# Reviewing a minibinder for a Myb/SANT-like protein

The target is a Myb/SANT-like domain-containing protein from Sesamum alatum, possibly just one domain of it.

Target sequence: MTRSNPSPHAKAVTNVCWKYVPKPAISPPIQQKHLYTPIWTSAHDQCFIDALWDKAMAGCSDVDSFNNIEAIKYATTVVNLVMKEAFTVDANCDRYNKLRERYKTFSYLISQPEIHWDRWGNTMHAPTEFWQLMFERFPLVKAYEHFGELNYTALRAIFEGCVPHGARPSRRGCNNEVIDVDAIVELSSGSDDN

The site is made largely of loops, bordered by helix and a little strand. The binder is a helical protein of 86 residues.

Starting sequence: MSYSDLSPEEREEEDEQTRQDIEAVKDYIDRVRAAGRASGDMSQEDLDELLSFKEQLEDLRDGGLDQYRKFRIYNVMLNAYDFIAQ

Folding the sequences together gives this model.
Amino acid sequence: MTRSNPSPHAKAVTNVCWKYVPKPAISPPIQQKHLYTPIWTSAHDQCFIDALWDKAMAGCSDVDSFNNIEAIKYATTVVNLVMKEAFTVDANCDRYNKLRERYKTFSYLISQPEIHWDRWGNTMHAPTEFWQLMFERFPLVKAYEHFGELNYTALRAIFEGCVPHGARPSRRGCNNEVIDVDAIVELSSGSDDN
Amino acid sequence: MSYSDLSPEEREEEDEQTRQDIEAVKDYIDRVRAAGRASGDMSQEDLDELLSFKEQLEDLRDGGLDQYRKFRIYNVMLNAYDFIAQ
Repeated sequence: MTRSNPSPHAKAVTNVCWKYVPKPAISPPIQQKHLYTPIWTSAHDQCFIDALWDKAMAGCSDVDSFNNIEAIKYATTVVNLVMKEAFTVDANCDRYNKLRERYKTFSYLISQPEIHWDRWGNTMHAPTEFWQLMFERFPLVKAYEHFGELNYTALRAIFEGCVPHGARPSRRGCNNEVIDVDAIVELSSGSDDN
Repeated sequence: MSYSDLSPEEREEEDEQTRQDIEAVKDYIDRVRAAGRASGDMSQEDLDELLSFKEQLEDLRDGGLDQYRKFRIYNVMLNAYDFIAQ
């Protein structure tokens, strides 16, 4: 029998892209209390946002709709693999909706004349009475009393589309639509039970 | 009670978390710089900007950890992350 495979050469894989260097999870103390939980840390949040952003950027070069459900399924797979978790798509639909609320809340804040957002410092300044009114109306605002949104650029790309040229993506799936968790569960249960 | 009402123990716990975060981000920047040099994917200008973030963190830490400096420190970290994500 003369069919022998040649010896495989040792692969010298030394070209590590700097994108794969693990990013440490950090969080200003006030944001730690209001944005994350013991189960969903800033590292989970960053991983999920990055995966959603990758999907949003891929969809932006395509005229077809950005599919929120497919993006959430993908990002769930990424978080589960990278963070060694077993989150369901249903649970991460809730996280996606919380990210949308977070983006909308911060966008509303920075549009207010009482707010000074120091973009260089990513710090937030407003009179005490303004904060008191906002805390009553939007409890999430407490996260932004001193610091702006860590992931604003990524969240804007995810929820407003990937190209802010002054022309907005016209796709409904990309714009501010709240995901119906019950509808996703019906679709995902059929797919995920395999 | 407001943020300024933290006990001395609570303040020291916060300060220690901040110190740990500073060292973690400095190490991250060093690793990103090393990978960028090895791959050739980063310009010298980008490598120098990364070093500037590291130096800013060191300068702010050395000035003491009061409430205002902590806000500045986390801001530098956020700016470094945004720069790297570009």

Every structure and outcome here is a computed prediction, not a laboratory result. Each design is compared with the baseline, the best design up to that point. The first baseline is the starting sequence, which has no reliable placement on the target. Residues belong to the binder unless marked as the target's.

## Helices 1 and 3 and the loop after helix 1

F71A, in helix 3: predicted binding improves over the baseline. The binder now takes a defined position, with A71 against target F147. Phenylalanine may have been too bulky to let the helix approach that ring. F71A joins the baseline.

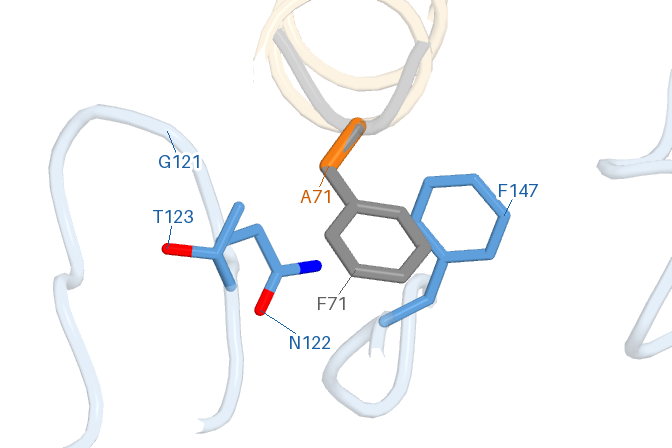
F71A near target G121, N122, T123 and F147, with the old side chain gray, the new one orange and target residues blue. Dashes in these pictures mark polar contacts in a single prediction; the text follows the consensus of the predictions, so the two can differ.

With Y28P in helix 1 and M77F in helix 3, the binder is predicted to bind far more loosely. Y28 lay along target V21 to P24 and M77 touched target I26, but the variant cannot be placed reliably. Proline removes the ring and tends to break helices, while phenylalanine is stiffer than methionine. Either could be responsible, and neither is kept.

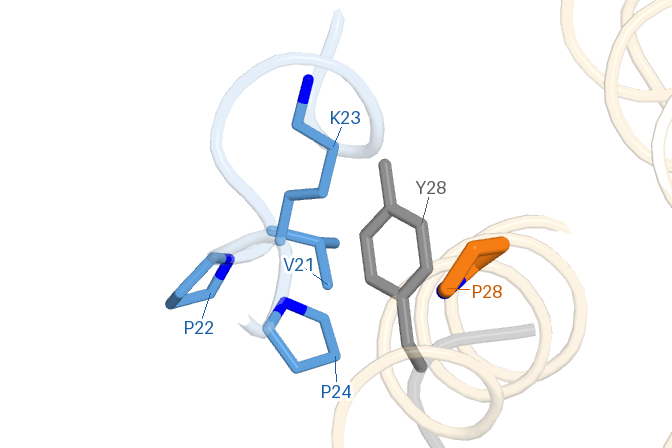
Y28P overlaid on the earlier pose, beside target V21, P22, K23 and P24.

A35G in helix 1, with M42I in the following loop, badly hurts predicted binding. Both original residues rested on target W18, and A35 also on target C17. No dependable pose remains. Glycine may loosen the helix, or branched isoleucine may fit the tryptophan poorly. The baseline stands.

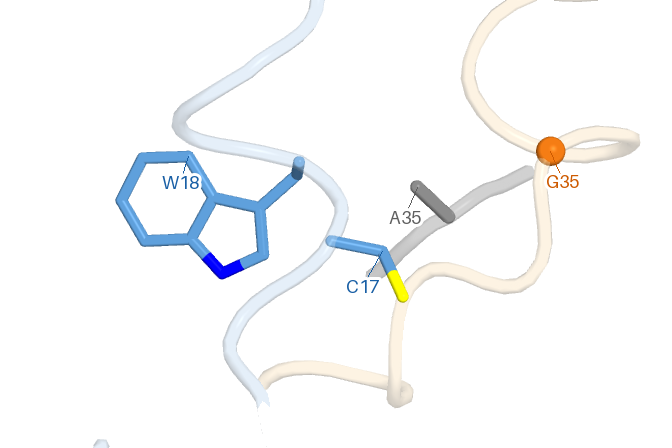
A35G overlaid on the earlier pose, beside target C17 and W18.

Set against the baseline, Q17F in helix 1 with K70V in helix 3 is predicted to bind about the same. Neither original residue had a lasting contact. F17 grazes target P29, V70 meets target F147, and Q67 gains a hydrogen bond to target H146. These additions bring no clear benefit, and the pair is dropped.

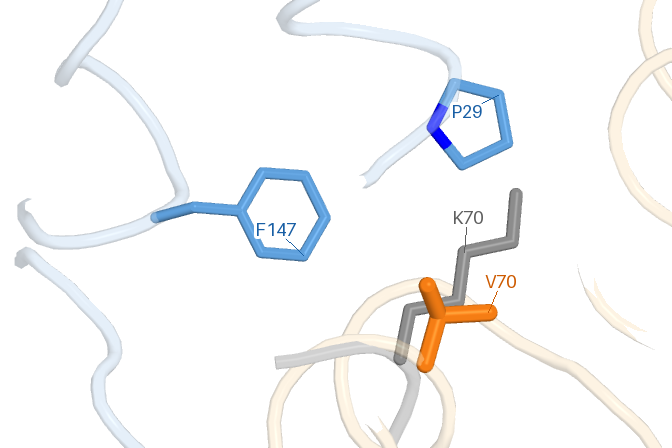
K70V near target P29 and F147.

## Helix 3 beside the target's W120

I'd call R72N neutral for predicted binding. Arginine lay against target W120, whereas the shorter asparagine has no consistent partner. That contact seems dispensable, though R72 stays.

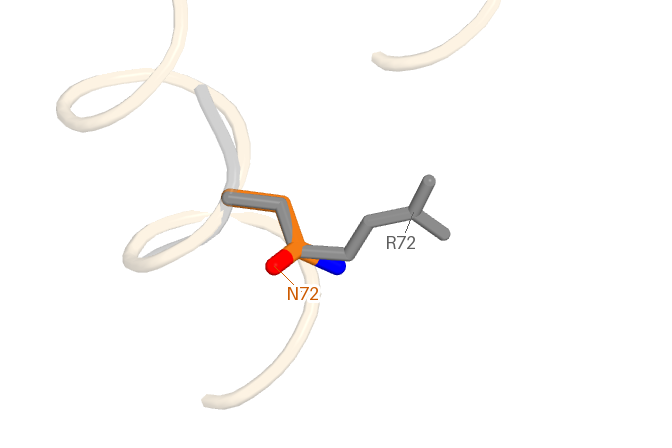
R72N, with no target residue near enough to be drawn.

Y68F leaves predicted affinity about where it was. Tyrosine brushed target D118 and T123. Without the hydroxyl, the ring settles on target T123, the pose moves, and M1 gains a backbone hydrogen bond with target H34. The mutation is not kept.

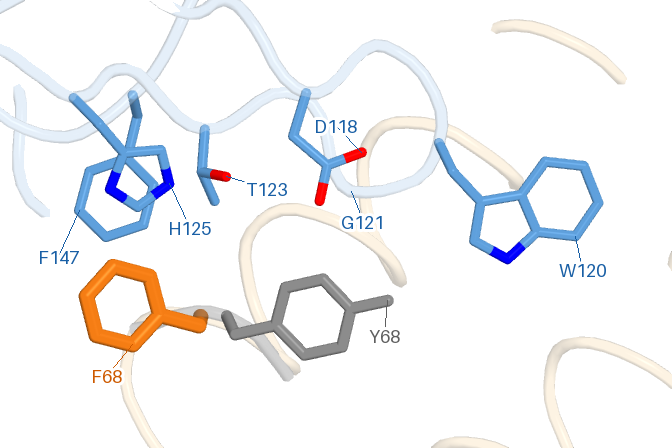
Y68F near target D118, W120, T123 and F147.

Y68E: predicted binding improves over the baseline. The pose shifts, and glutamate makes no persistent contact in place of tyrosine's light ones, so contacts do not explain the gain. Since phenylalanine was neutral, shedding the ring or adding charge may be what helps. Y68E is carried forward.

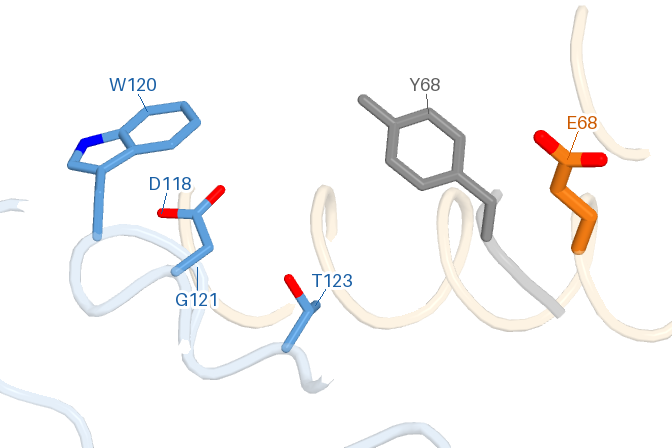
Y68E near target D118, W120, G121 and T123.

## The binder's loops and the target's I26

With the loop mutations S2N and G40A, the binder is expected to bind much more loosely. Neither position had a regular target contact, yet the variant has no trustworthy pose. G40 might need a backbone shape that alanine disfavors, but the pair cannot be separated. Both are discarded.

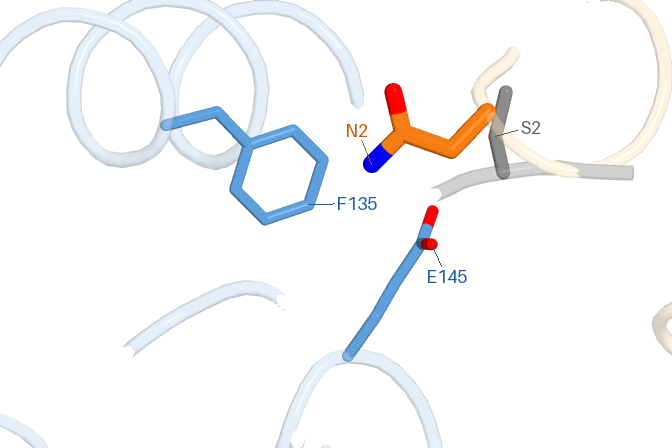
S2N overlaid on the earlier pose, with target F135 and E145.

D21N, in helix 1, hurts predicted binding. Aspartate sat against target I26, while the uncharged asparagine only skims target I26 and S27. At target W18, I84 gains contact and D41 loses it. Looser packing on the isoleucine may be the cost, and the baseline is unchanged.

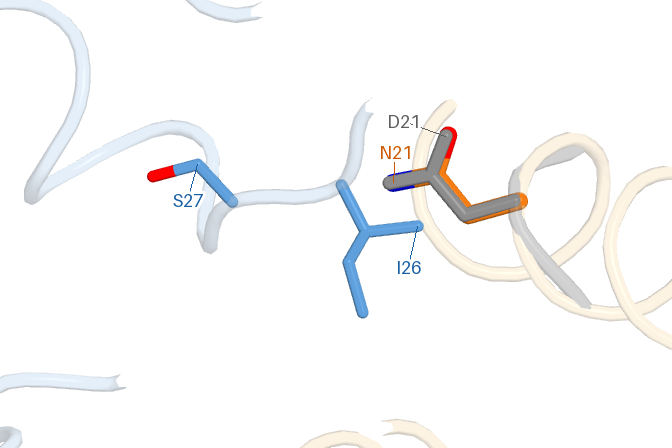
D21N beside target I26 and S27.

Compared with the baseline, Y74Q with I84L, both in helix 3, is predicted to bind far more weakly. Y74 covered target I26 to P29 and F147, whereas I84 only grazed target W18 and K19. The variant finds no reliable placement. Losing a broad ring over that nonpolar surface is the likelier cause, though it is not tested alone. Neither mutation stays.

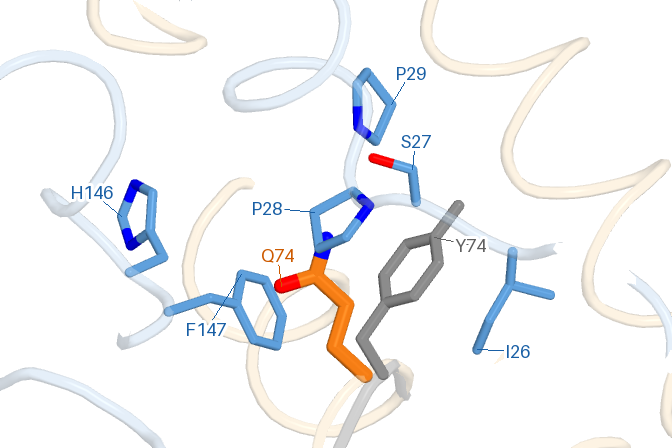
Y74Q overlaid on the earlier pose, with target I26, S27, P28, P29 and F147.

## The helix ends around the target's W18

I'd call D82E with I84H, late in helix 3, a draw for predicted binding. Position 82, previously without a stable partner, reaches target R168, and histidine sits more fully on target W18 than isoleucine did. The pose shifts and Y81 gains a backbone hydrogen bond with target K23. With no net gain, the pair is left out.

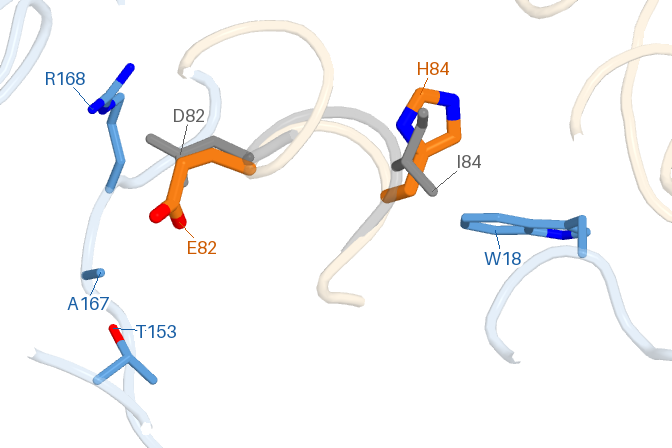
D82E and I84H with target W18, T153, A167 and R168.

S39W, in helix 1, lowers predicted affinity. Serine lightly touched target W18, but tryptophan lies on target C17 and the pose changes. The large ring may push the binder out of a better arrangement, so S39 remains.

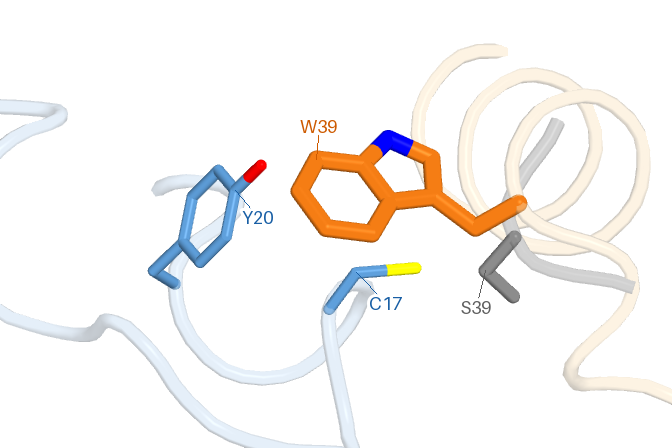
S39W near target C17 and Y20.

R31Y, also in helix 1: predicted binding deteriorates. Both side chains contact target V21, but with tyrosine the binder shifts and Y28 and V32 lose that valine. D41 gains a hydrogen bond to target W18, I84 meets the same residue, and K70 reaches target F147. These apparently fail to compensate, and R31 stays.

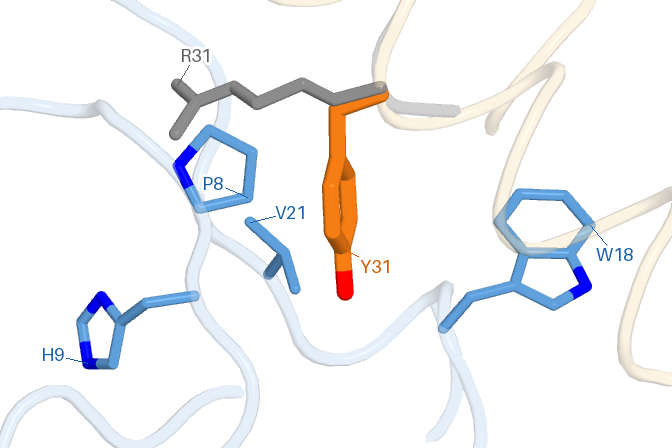
R31Y near target P8, H9, W18 and V21.

## Between the target's I26, F147 and L150

With T18V in helix 1 and L78Y in helix 3, the binder is predicted to bind far more tightly. T18 grazed target P29, and valine has no regular contact. L78 touched target L150, whereas tyrosine spans target I26, Q46, L150 and N151 and hydrogen bonds to the backbone of target I26. The pose shifts, and Y3 gains contacts with target I30, E145 and H146. Tyrosine's reach and hydroxyl offer a plausible explanation, though T18V may contribute. Both join the baseline.

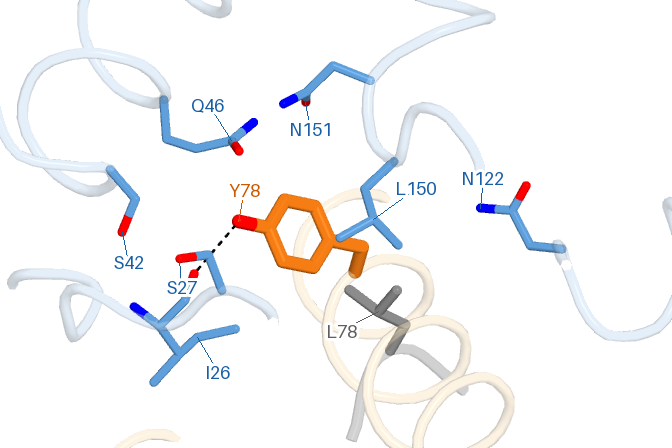
L78Y among target I26, Q46, L150 and N151.

E14W with D21N, both in helix 1, helps predicted binding. Glutamate touched target P29, and tryptophan covers both that proline and target F147, a good match for a large ring. Position 21 stays on target I26. N75 gains target G121, and D82 and A85 reach target W53, while Y3 loses its hold on target I30, E145 and F147. D21N alone hurt on an earlier baseline, which points toward W14, but the context has changed. Both are carried forward.

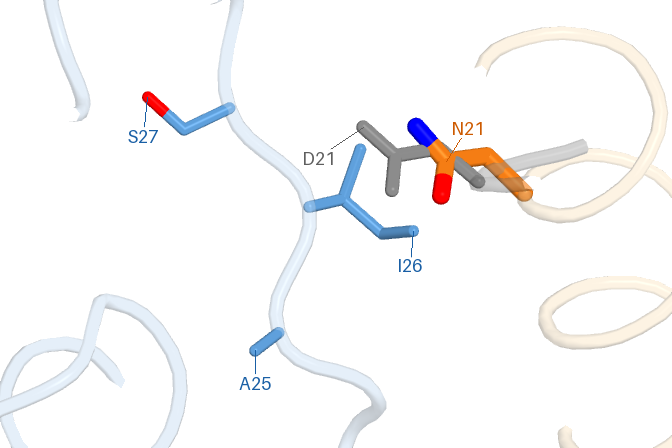
D21N beside target A25, I26 and S27.

Against this baseline, A71R in helix 3 is predicted to bind far more weakly. Alanine rested on target F147, but arginine extends to target T123 and hydrogen bonds to target H125. Y74 loses target I26, Y78 loses its hydrogen bond there, and N75 leaves target N122. New contacts from M1, Q17 and Y81 do not make up for this. As with phenylalanine, a large side chain here seems to keep helix 3 from seating. A71 stays.

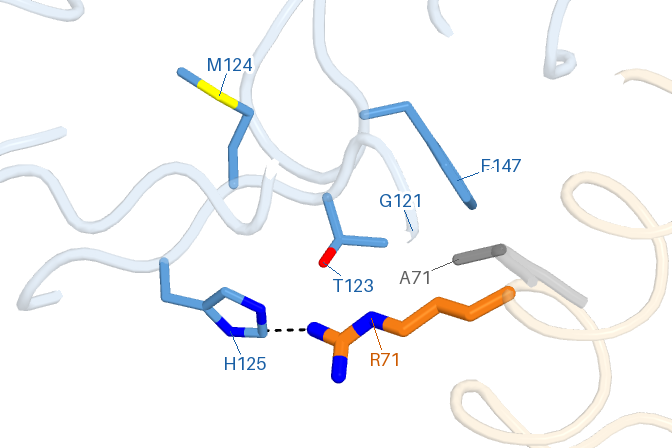
A71R near target T123, H125 and F147.

I'd call V25L in helix 1 with Y78L in helix 3 a heavy loser for predicted binding. Position 25 still meets target I26, but L78 retains only target L150, giving up target I26 and N151 and the hydrogen bond. N75 leaves target G121 and N122, and Y81 loses its bond to the backbone of target P24, though W14, Q17 and M77 gain contacts. This supports a role for Y78, with V25L as a possible confounder. Neither is kept.

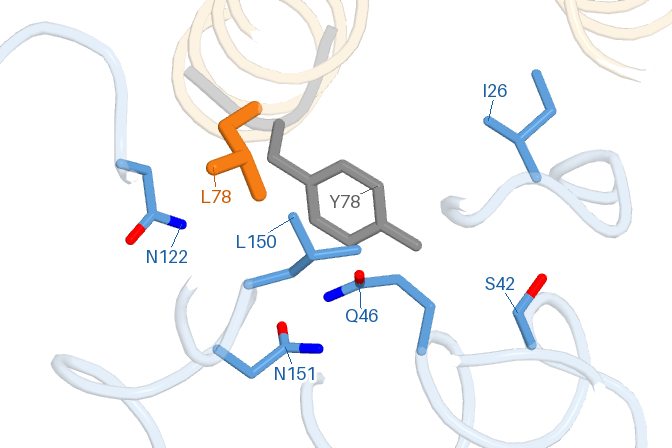
Y78L among target I26, Q46, L150 and N151.

## What this target wants

The best design carries E14W, T18V, D21N, Y68E, F71A and L78Y. It is predicted to bind far better than the start, with a confidently modelled interface.

Final sequence: MSYSDLSPEEREEWDEQVRQNIEAVKDYIDRVRAAGRASGDMSQEDLDELLSFKEQLEDLRDGGLDQERKARIYNVMYNAYDFIAQ

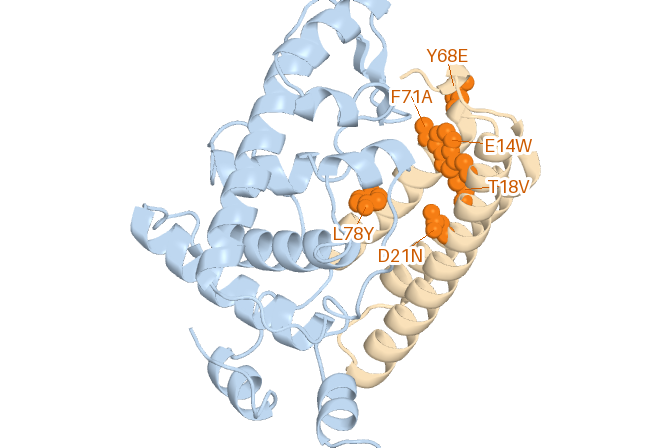
The final complex, with the target pale blue, the binder pale orange and side chains that differ from the start as orange spheres.

The predictions favor aromatic side chains along the target's proline-rich loop: Y28 on target V21 to P24, Y74 on target I26 to P28, and W14 between target P29 and F147. They also favor tyrosines that combine packing with hydrogen bonds to the target's backbone, Y78 at target I26 and Y81 at target P24. Most evidence for these rings comes from paired mutations, and Y81 is never varied.

Around them, V25 and M77 supply nonpolar contact with target I26, and V32, A35, M42 and I84 do so with target W18. N75 hydrogen bonds to the backbone of target W120, and the end of helix 3 rests on target W53.

Single mutations favor a small residue at 71, glutamate over an aromatic ring at 68, and avoiding tyrosine at 31 or tryptophan at 39. Paired mutations counsel caution with proline or glycine in helix 1 and with changes to the binder's loops. Extra contacts at the margins are not enough in these models, especially when they come at the expense of packing on target V21 and I26.